The target was mRNA interferase, whose residues carry no prefix below: MPRRGTNGRPRTTDHGPRHSATGWPVLRGEIWQVDLSPVRGSEPDKQWPAIVVSNDRANSTAARLGRGVISVVPITSNADRVYPFQVLLSPGPSGLTVESKGQAEQVRSIAVQRFMRRIGRVSSTELAAIDDALRLHLDL

The starting binder was an antibody Fv, with heavy (H:) and light (L:) chains each numbered sequentially: VH: EVTLKESGPALVKPTQTLTLTCTFSGFSLTDDDNYAGWIRQPPGKALEWLANIYYNDITHYNPSLKNRLTISKDTSKNQVVLTMTNMDPVDTATYYCARWENYYADVWGQGTMVTVSS VL: DIQMTQSPSSLSASVGDRVTITCLASEDIGNDLAWYQQKPGKAPKLLIYAASKLQSGVPSRFSGSGSGTDYTLTISSLQPEDFATYYCQQTYNAGQTFGGGTKVEIK

Folding the sequences together gives this model.
């Protein structure tokens, strides 16, 4: 998984809540480095790549206001076994460095302030597969 | 082939609103892989990013120009429009529209020179 | 806001020279850096993206390197068409800040 260690410090040094650390819009299908630790700032290097799966109107509102949640599917480099509710992800154009998988069964809502750095985005084919995996897992 | 072309007035008086239109072909703003925006360059100076617009009408703006910029699109005409209020002589610049792909402005229009003077 | 400092602001060089231009970011931007070439009266042209990846159609004499805060554009053997102004740009955050430019002139 990508490490946060050498990422730049947050752009703001102010006291307000942090929205997306980069100020970029957060869009469905993008892969972001997100802070998944239980308590922010207490466990550095607990950042994980994750695929944004909530709708873009909600995503952009959360990012613009610096509050609210964005739903993500975590990514792991352990792709030895890919279950039907998981999706194999190719490295390269996505910004991933190794073959990985998206784990739709681990979908979760993440506070927008936990979005640290944009890594890239999945292909349209991979995003469609993520959609199918979510439908399977959530019985939709 | 992706092309973009800026159009608008060459001369604007201080306090007036500038409206620039970018007409494009060879890509679609309904495609979530592509987005458009504007960058300006004062004569002899560095480039400055102004605004982006995405397929779903999400916009974002250079915060140093807050409340002066509005970007919109008309996908039926393959156009992106920038408005900039309260123009000042310091806003004299060449204005470029561009296509972004994968977070980089990879195709630029030829630019249009806008002079702000009395 | 992330500041991008280019050096030198200008340089003189001859055809065939190896030219190196540097760009310093005020904070870690990972590999989210682009290089552009601009000739007088023309729009900028993207040369390098993601710090080191060559844009399609750009000659292989151009290369980019660096990560974190320090980045370099190298032209291995300067050609007559390479006399231009070069800009770096960070794309780490939405401010998308450009450097001040480096003018490469004929010696």
């Amino acid at each position: 998984m990508p490490r946060r260690g050498t990422n730049g410090r947050p752009r703001t040094t102010d006291h307000g809540p942090r929205h997306s650390a980069t100020g970029w819009p957060v869009l469905r299908g993008e892969i972001w480095q997100v802070d998944l630790s239980p308590v922010r700032g207490s466990e550095p290097d607990k950042q994980w790549p994750a695929i944004v799966v909530s709708n873009d109107r909600a995503n952009s509102t959360a990012a613009r206001l610096g509050r609210g949640v964005i739903s993500v599917v975590p990514i792991t480099s352990n792709a030895d076994r890919v279950y039907p509710f998981q999706v194999l992800l190719s490295p390269g154009p996505s910004g991933l460095t190794v073959e990985s998988k998206g784990q739709a069964e681990q979908v979760r809502s993440i506070a927008v302030q936990r979005f640290m750095r944009r890594i890239g985005r999945v292909s349209s084919t991979e995003l469609a597969a993520i959609d199918d995996a979510l439908r399977l897992h959530l019985d939709l | 082939e992706v092309t973009l072309k800026e159009s608008g007035p060459a001369l604007v008086k201080p306090t007036q609103t500038l409206t620039l239109t970018c007409t494009f072909s060879g890509f679609s703003l309904t495609d979530d892989d592509n987005y458009a925006g504007w960058i300006r360059q004062p004569p002899g100076k560095a480039l400055e990013w102004l605004a982006n617009i995405y397929y779903n009408d999400i916009t974002h703006y250079n915060p140093s120009l807050k409340n002066r910029l509005t970007i919109s699109k008309d996908t039926s005409k393959n156009q992106v429009v920038l408005t900039m209020t309260n123009m000042d002589p310091v806003d004299t610049a060449t204005y470029y529209c561009a296509r972004w792909e994968n977070y980089y402005a990879d195709v630029w229009g030829q630019g249009t020179m806008v002079t702000v003077s009395s | 806001d992330i500041q991008m400092t280019q050096s030198p602001s200008s340089l003189s060089a001859s055809v065939g020279d190896r030219v190196t231009i540097t760009c310093l970011a005020s904070e870690d931007i990972g590999n989210d850096l682009a290089w552009y070439q601009q000739k007088p009266g023309k729009a900028p042209k993207l040369l390098i993206y993601a710090a080191s990846k060559l844009q399609s159609g750009v000659p292989s004499r151009f290369s980019g390197s660096g990560s974190g805060t320090d980045y370099t554009l190298t032209i291995s053997s300067l050609q007559p068409e390479d006399f231009a102004t070069y800009y770096c740009q960070q794309t780490y955050n939405a401010g998308q800040t450009f450097g001040g430019g480096t003018k490469v002139e004929i010696k």

All structures and effects on binding were computed predictions, and none was tested experimentally.

## Mutant 1: L:Tyr92Leu

L:Tyr92Leu was predicted to bind more weakly than the starting design, which remained the baseline. This CDR-L3 substitution exchanged an aromatic ring and its hydroxyl for a smaller, branched side chain. Neither design could be placed reliably on the target, so contacts could not explain the loss.

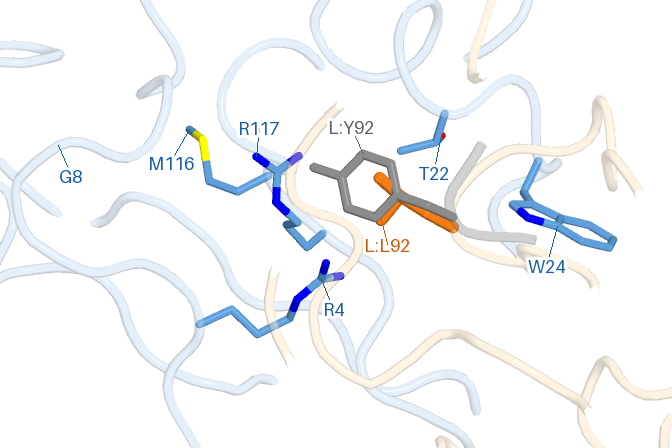
L:Tyr92Leu, with the old side chain in gray, the new one in orange, and target residues including Thr22, Trp24 and Arg117 in blue. Throughout, dashed lines are the polar contacts of just the one model drawn; some don't hold up in repeat predictions, and the text doesn't count them.

## Mutant 2: H:Tyr103Asp + L:Gln96Val

H:Tyr103Asp + L:Gln96Val was expected to hurt binding and was dropped. CDR-H3 traded a broad ring for a short acid, while CDR-L3 lost a polar amide. The binding geometry was uncertain before and after, leaving the cause open.

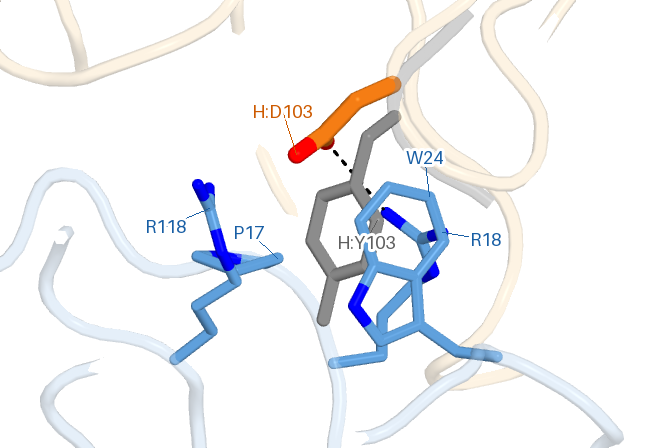
H:Tyr103Asp with target Pro17, Arg18, Trp24 and Arg118, the old binder overlaid on the new pose.

## Mutant 3: H:Asp32Ser + L:Asn93Ser

H:Asp32Ser + L:Asn93Ser left predicted binding about the same, and the baseline stayed. In the mutant, H:Ser32 of CDR-H1 hydrogen-bonded to Arg121, and L:Ser93 of CDR-L3 grazed Thr22 and Trp24. The baseline offered no dependable contacts for comparison, so these could not be counted as gains.

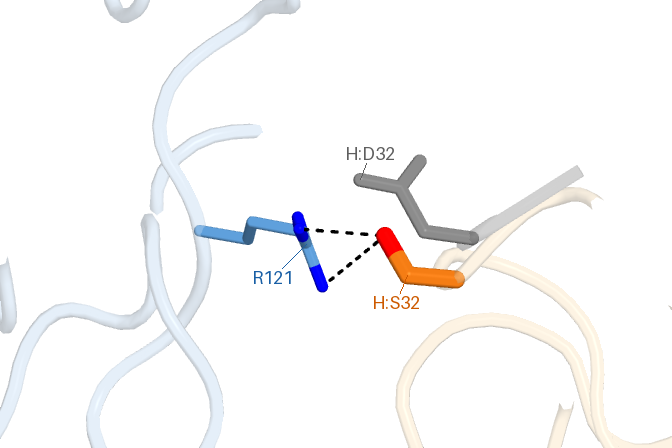
H:Asp32Ser with target Arg121.

## Mutant 4: L:Ala94Gln + L:Gln96Leu

With L:Ala94Gln + L:Gln96Leu, the Fv was predicted to bind more weakly, and neither substitution was kept. CDR-L3 gained polar bulk at one position and became more hydrophobic at the other. Without a trustworthy placement of either design, no particular interaction could be blamed.

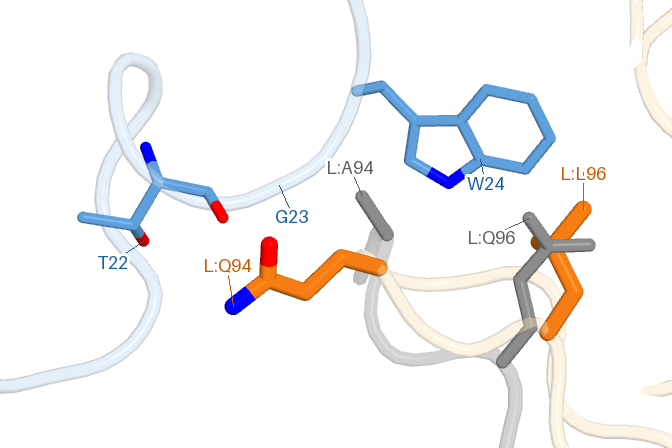
L:Ala94Gln + L:Gln96Leu with target Thr22, Gly23 and Trp24.

## Mutant 5: L:Thr91Phe + L:Asn93Asp

L:Thr91Phe + L:Asn93Asp was expected to hurt, so the starting design remained the baseline. The pair added a large ring and a negative charge to CDR-L3. Rings need room and buried charges need partners, but the models were too uncertain to show whether either mattered.

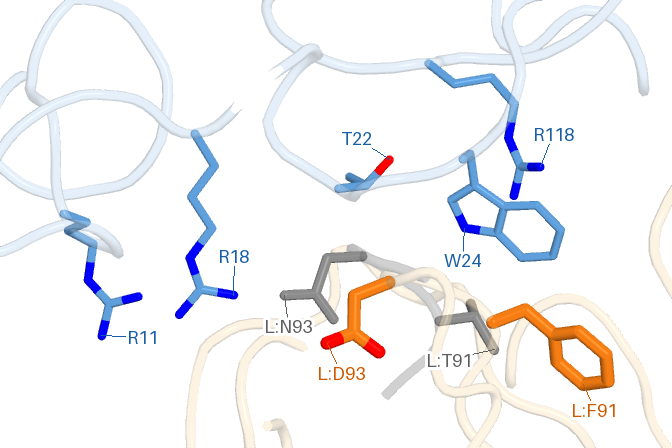
L:Thr91Phe + L:Asn93Asp with target residues including Thr22, Trp24 and Arg118.

## Mutant 6: L:Gly30Tyr + L:Thr91Ile

L:Gly30Tyr + L:Thr91Ile was predicted to bind far more tightly and became the baseline. Unlike the starting design, it had a well-defined position on the target. L:Tyr30 in CDR-L1 rested against Arg117, and L:Ile91 in CDR-L3 made backbone hydrogen bonds to Trp24 and Arg118.

Tyrosine offers arginine a broad surface that glycine lacks. Isoleucine keeps threonine's branching but drops its hydroxyl, and since its bonds used the backbone, it may have acted through the fit of the loop. The substitutions came together, so neither could take the credit alone.

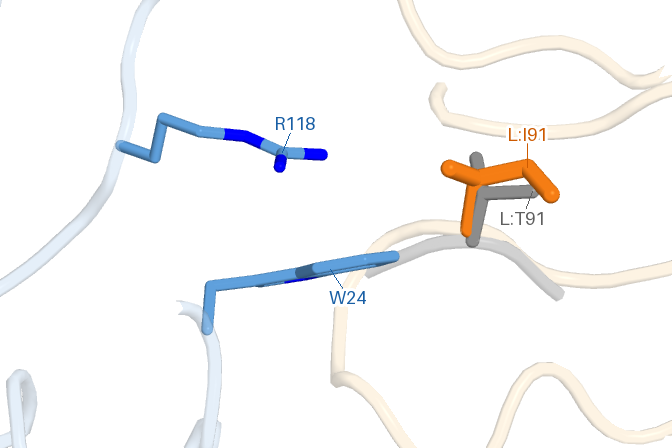
L:Thr91Ile with target Trp24 and Arg118.

## Mutant 7: H:Tyr103Asp + L:Tyr30Ala

H:Tyr103Asp + L:Tyr30Ala was predicted to bind far more weakly and was discarded. In the baseline, H:Tyr103 hydrogen-bonded to Glu30 and lay against Glu30, Arg118, Gly120 and Arg121, while L:Tyr30 covered part of Arg117. With both rings gone, the Fv had no reliable placement. Lost packing was a plausible cause, as was repulsion between the new aspartate and Glu30.

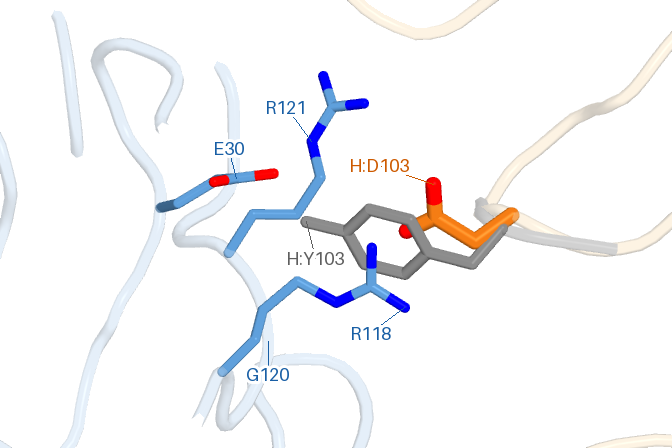
H:Tyr103Asp with target Glu30, Arg118, Gly120 and Arg121, the mutant overlaid on the earlier design's pose.

## Mutant 8: H:Asp32Ser + L:Lys53Gln

H:Asp32Ser + L:Lys53Gln was expected to help, and both substitutions were carried forward. The salt bridge from H:Asp32 to Arg121 gave way to a backbone hydrogen bond from H:Ser32, while neighboring H:Asp33 gained a salt bridge to that arginine. Arg121 thus kept an acidic partner. In CDR-L2, L:Lys53 had brushed target Gly92, whereas L:Gln53 made no lasting contact.

The rearrangement around Arg121 may have contributed, but neither substitution was tested alone, and H:Asp32Ser had also been part of the neutral pair in mutant 3.

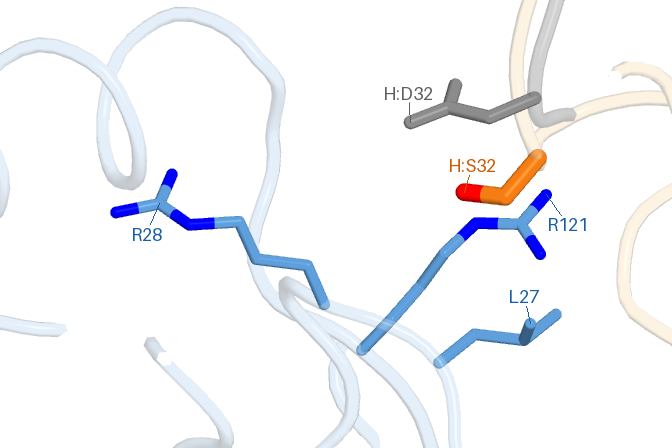
H:Asp32Ser with target Leu27, Arg28 and Arg121.

## Mutant 9: L:Asp32Trp + L:Ile91Asp

L:Asp32Trp + L:Ile91Asp was expected to hurt greatly, leaving the baseline unchanged. L:Asp32 in CDR-L1 had made only glancing contact with Arg118, and L:Ile91 had formed a backbone hydrogen bond to Trp24. The mutant's geometry was uncertain. Tryptophan may have crowded the interface, or a charge at L:91 may have unsettled CDR-L3.

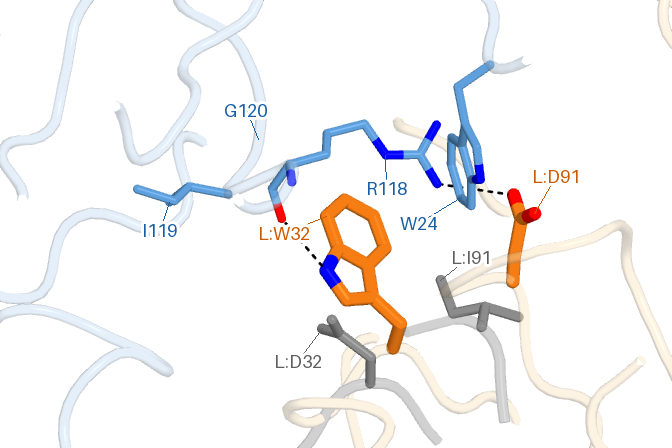
L:Asp32Trp + L:Ile91Asp with target Trp24, Arg118, Ile119 and Gly120.

## Mutant 10: L:Tyr92Pro

L:Tyr92Pro, on its own, was predicted to bind far more weakly and was not kept. L:Tyr92 had done two jobs, packing against Thr22 and Arg117 and making a backbone hydrogen bond to Trp24. The proline mutant could not be positioned with confidence. Proline lacks both the aromatic ring and a backbone NH, and it restricts loop shape, so it probably disturbed both jobs.

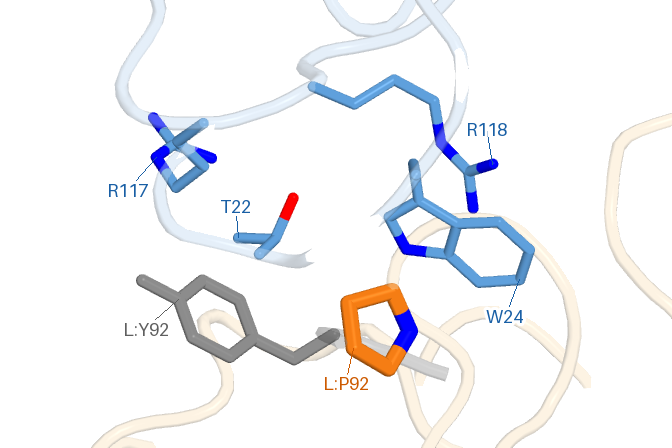
L:Tyr92Pro with target Thr22, Trp24, Arg117 and Arg118, the mutant overlaid on the earlier design's pose.

## Mutant 11: H:Asn56Arg + L:Tyr92Asn

H:Asn56Arg + L:Tyr92Asn was expected to hurt severely and was dropped. H:Asn56 in CDR-H2 had only skimmed target Leu27 and Asp56. An arginine there might have paired with the acid, but the mutant had no dependable binding geometry. Losing the L:Tyr92 ring from Thr22 and Arg117 was a likely contributor, since leucine and proline there had each lowered predicted binding alone.

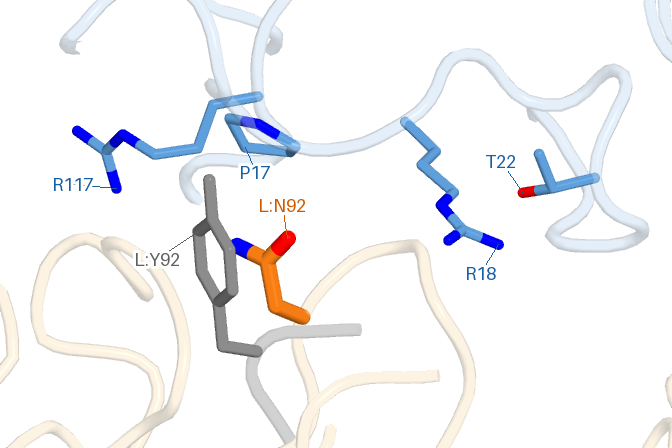
L:Tyr92Asn with target Pro17, Arg18, Thr22 and Arg117.

## Mutant 12: H:Glu101Lys + L:Ile91Tyr

Carrying H:Glu101Lys + L:Ile91Tyr, the Fv was predicted to bind far more weakly, so the baseline stood. Neither glutamate nor lysine at H:101 in CDR-H3 contacted the target consistently, and L:Tyr91 kept the backbone bond to Trp24. Elsewhere, however, H:Tyr103 lost its hydrogen bond to the backbone of Gly120. The charge reversal or the added bulk may have shifted CDR-H3 indirectly.

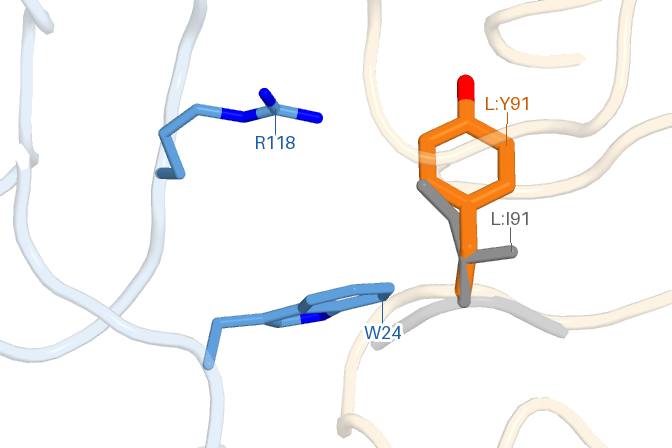
L:Ile91Tyr with target Trp24 and Arg118, the old binder overlaid on the new pose.

## Mutant 13: H:His60Val

H:His60Val was predicted to bind more tightly and became the baseline. In CDR-H2, histidine had sat against Trp24 and Pro25, whereas valine met only Pro25. The gain belonged to this single substitution, although the contacts alone did not explain it. A compact hydrophobic side chain may have suited proline's nonpolar ring better than a polar imidazole did.

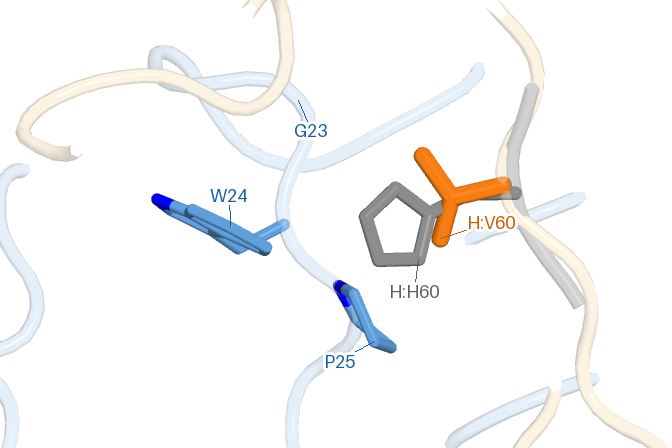
H:His60Val with target Gly23, Trp24 and Pro25.

## Mutant 14: L:Tyr30Ser + L:Asn93Ser

L:Tyr30Ser + L:Asn93Ser was expected to hurt and was set aside. L:Ser30 still touched Arg117 and even added a backbone hydrogen bond to it. L:Asn93 had rested on Thr22, while serine only grazed Thr22 and Trp24. Both side chains shrank, and the new bond apparently did not make up for the lost surface.

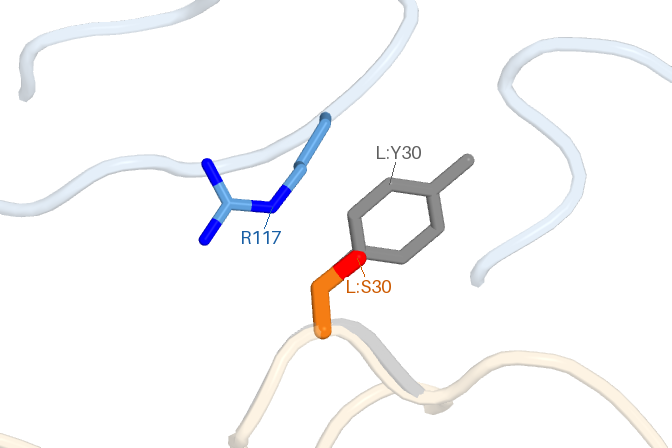
L:Tyr30Ser with target Arg117, the old binder overlaid on the new pose.

## Mutant 15: L:Ile91Tyr + L:Asn93Ser

L:Ile91Tyr + L:Asn93Ser was predicted to bind far more weakly and was rejected. The backbone bond from L:91 to Trp24 survived, L:Ser93 again replaced packing on Thr22 with faint contacts, and L:Asp32 gained a salt bridge to Arg117. These changes did not account for so large a loss. Both mutants containing L:Tyr91 fared very poorly, suggesting that a large ring fitted badly there, though it was never tested alone.

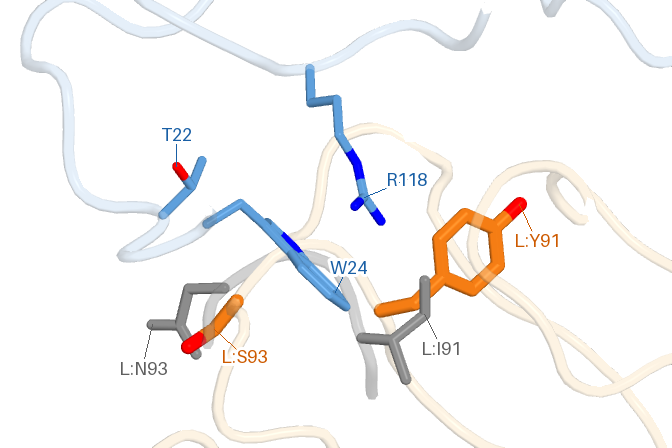
L:Ile91Tyr + L:Asn93Ser with target Thr22, Trp24 and Arg118.

## Mutant 16: H:Ser32Asp + H:Tyr103Asn

H:Ser32Asp + H:Tyr103Asn was expected to hurt, and the baseline was retained. H:Asp32 kept the backbone bond to Arg121 but brought its negative charge close to target Asp56. H:Asn103 touched and hydrogen-bonded to Arg118, yet lacked tyrosine's bonds to Glu30 and the Gly120 backbone. Elsewhere, H:Tyr35 gained a hydrogen bond to Arg118 and L:Asp32 a salt bridge to Arg117. Repulsion, asparagine's shorter reach, or both seemed to outweigh those additions.

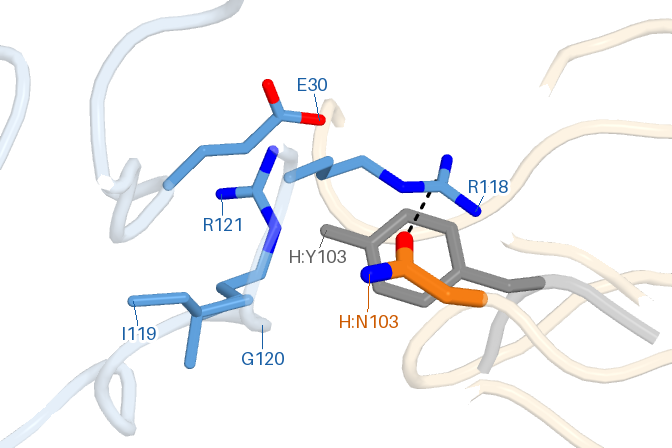
H:Tyr103Asn with target residues including Glu30, Arg118 and Gly120.

## The resulting design

The best design overall was mutant 13, predicted to bind far more tightly than the start. It carried H:Asp32Ser + H:His60Val + L:Gly30Tyr + L:Lys53Gln + L:Thr91Ile.

Its sequence was: VH: EVTLKESGPALVKPTQTLTLTCTFSGFSLTDSDNYAGWIRQPPGKALEWLANIYYNDITVYNPSLKNRLTISKDTSKNQVVLTMTNMDPVDTATYYCARWENYYADVWGQGTMVTVSS VL: DIQMTQSPSSLSASVGDRVTITCLASEDIYNDLAWYQQKPGKAPKLLIYAASQLQSGVPSRFSGSGSGTDYTLTISSLQPEDFATYYCQQIYNAGQTFGGGTKVEIK

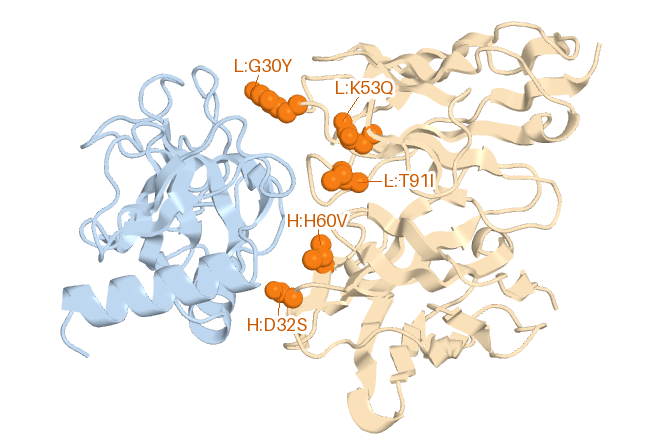
The whole final complex, with the target in pale blue, the binder in pale orange and the side chains that differ from the start as orange spheres.

The predictions favored a binder that held both the target's loop from Thr22 to Pro25 and its strand residues Arg117, Arg118, Gly120 and Arg121. CDR-L3 gripped the loop through backbone hydrogen bonds from L:Ile91 and L:Tyr92 to Trp24 and from L:Ala94 to Thr22, supported by packing from L:Asn93, L:Ala94 and L:Gln96. In CDR-H2, H:Tyr54, H:Ile58 and H:Val60 gathered around Pro25, and H:Tyr55 hydrogen-bonded to Asp56. Of these CDR-H2 positions only H:60 was varied, and a small hydrophobic side chain was preferred to histidine.

Against the arginines, the models favored tyrosines: L:Tyr30 and L:Tyr92 on Arg117, and H:Tyr103 on Arg118, where it also reached Glu30 and Gly120. The best combinations had a branched hydrophobic residue at L:91 and a small neutral one at H:32, near the acidic Asp56.

The predictions argued against replacing those three tyrosines with smaller residues, most directly at L:92, and against an aromatic or acidic residue at L:91. Apart from L:92 and H:60, these preferences were inferred from paired substitutions. An added hydrogen bond or salt bridge was not enough to improve predicted binding in mutants that also gave up existing packing.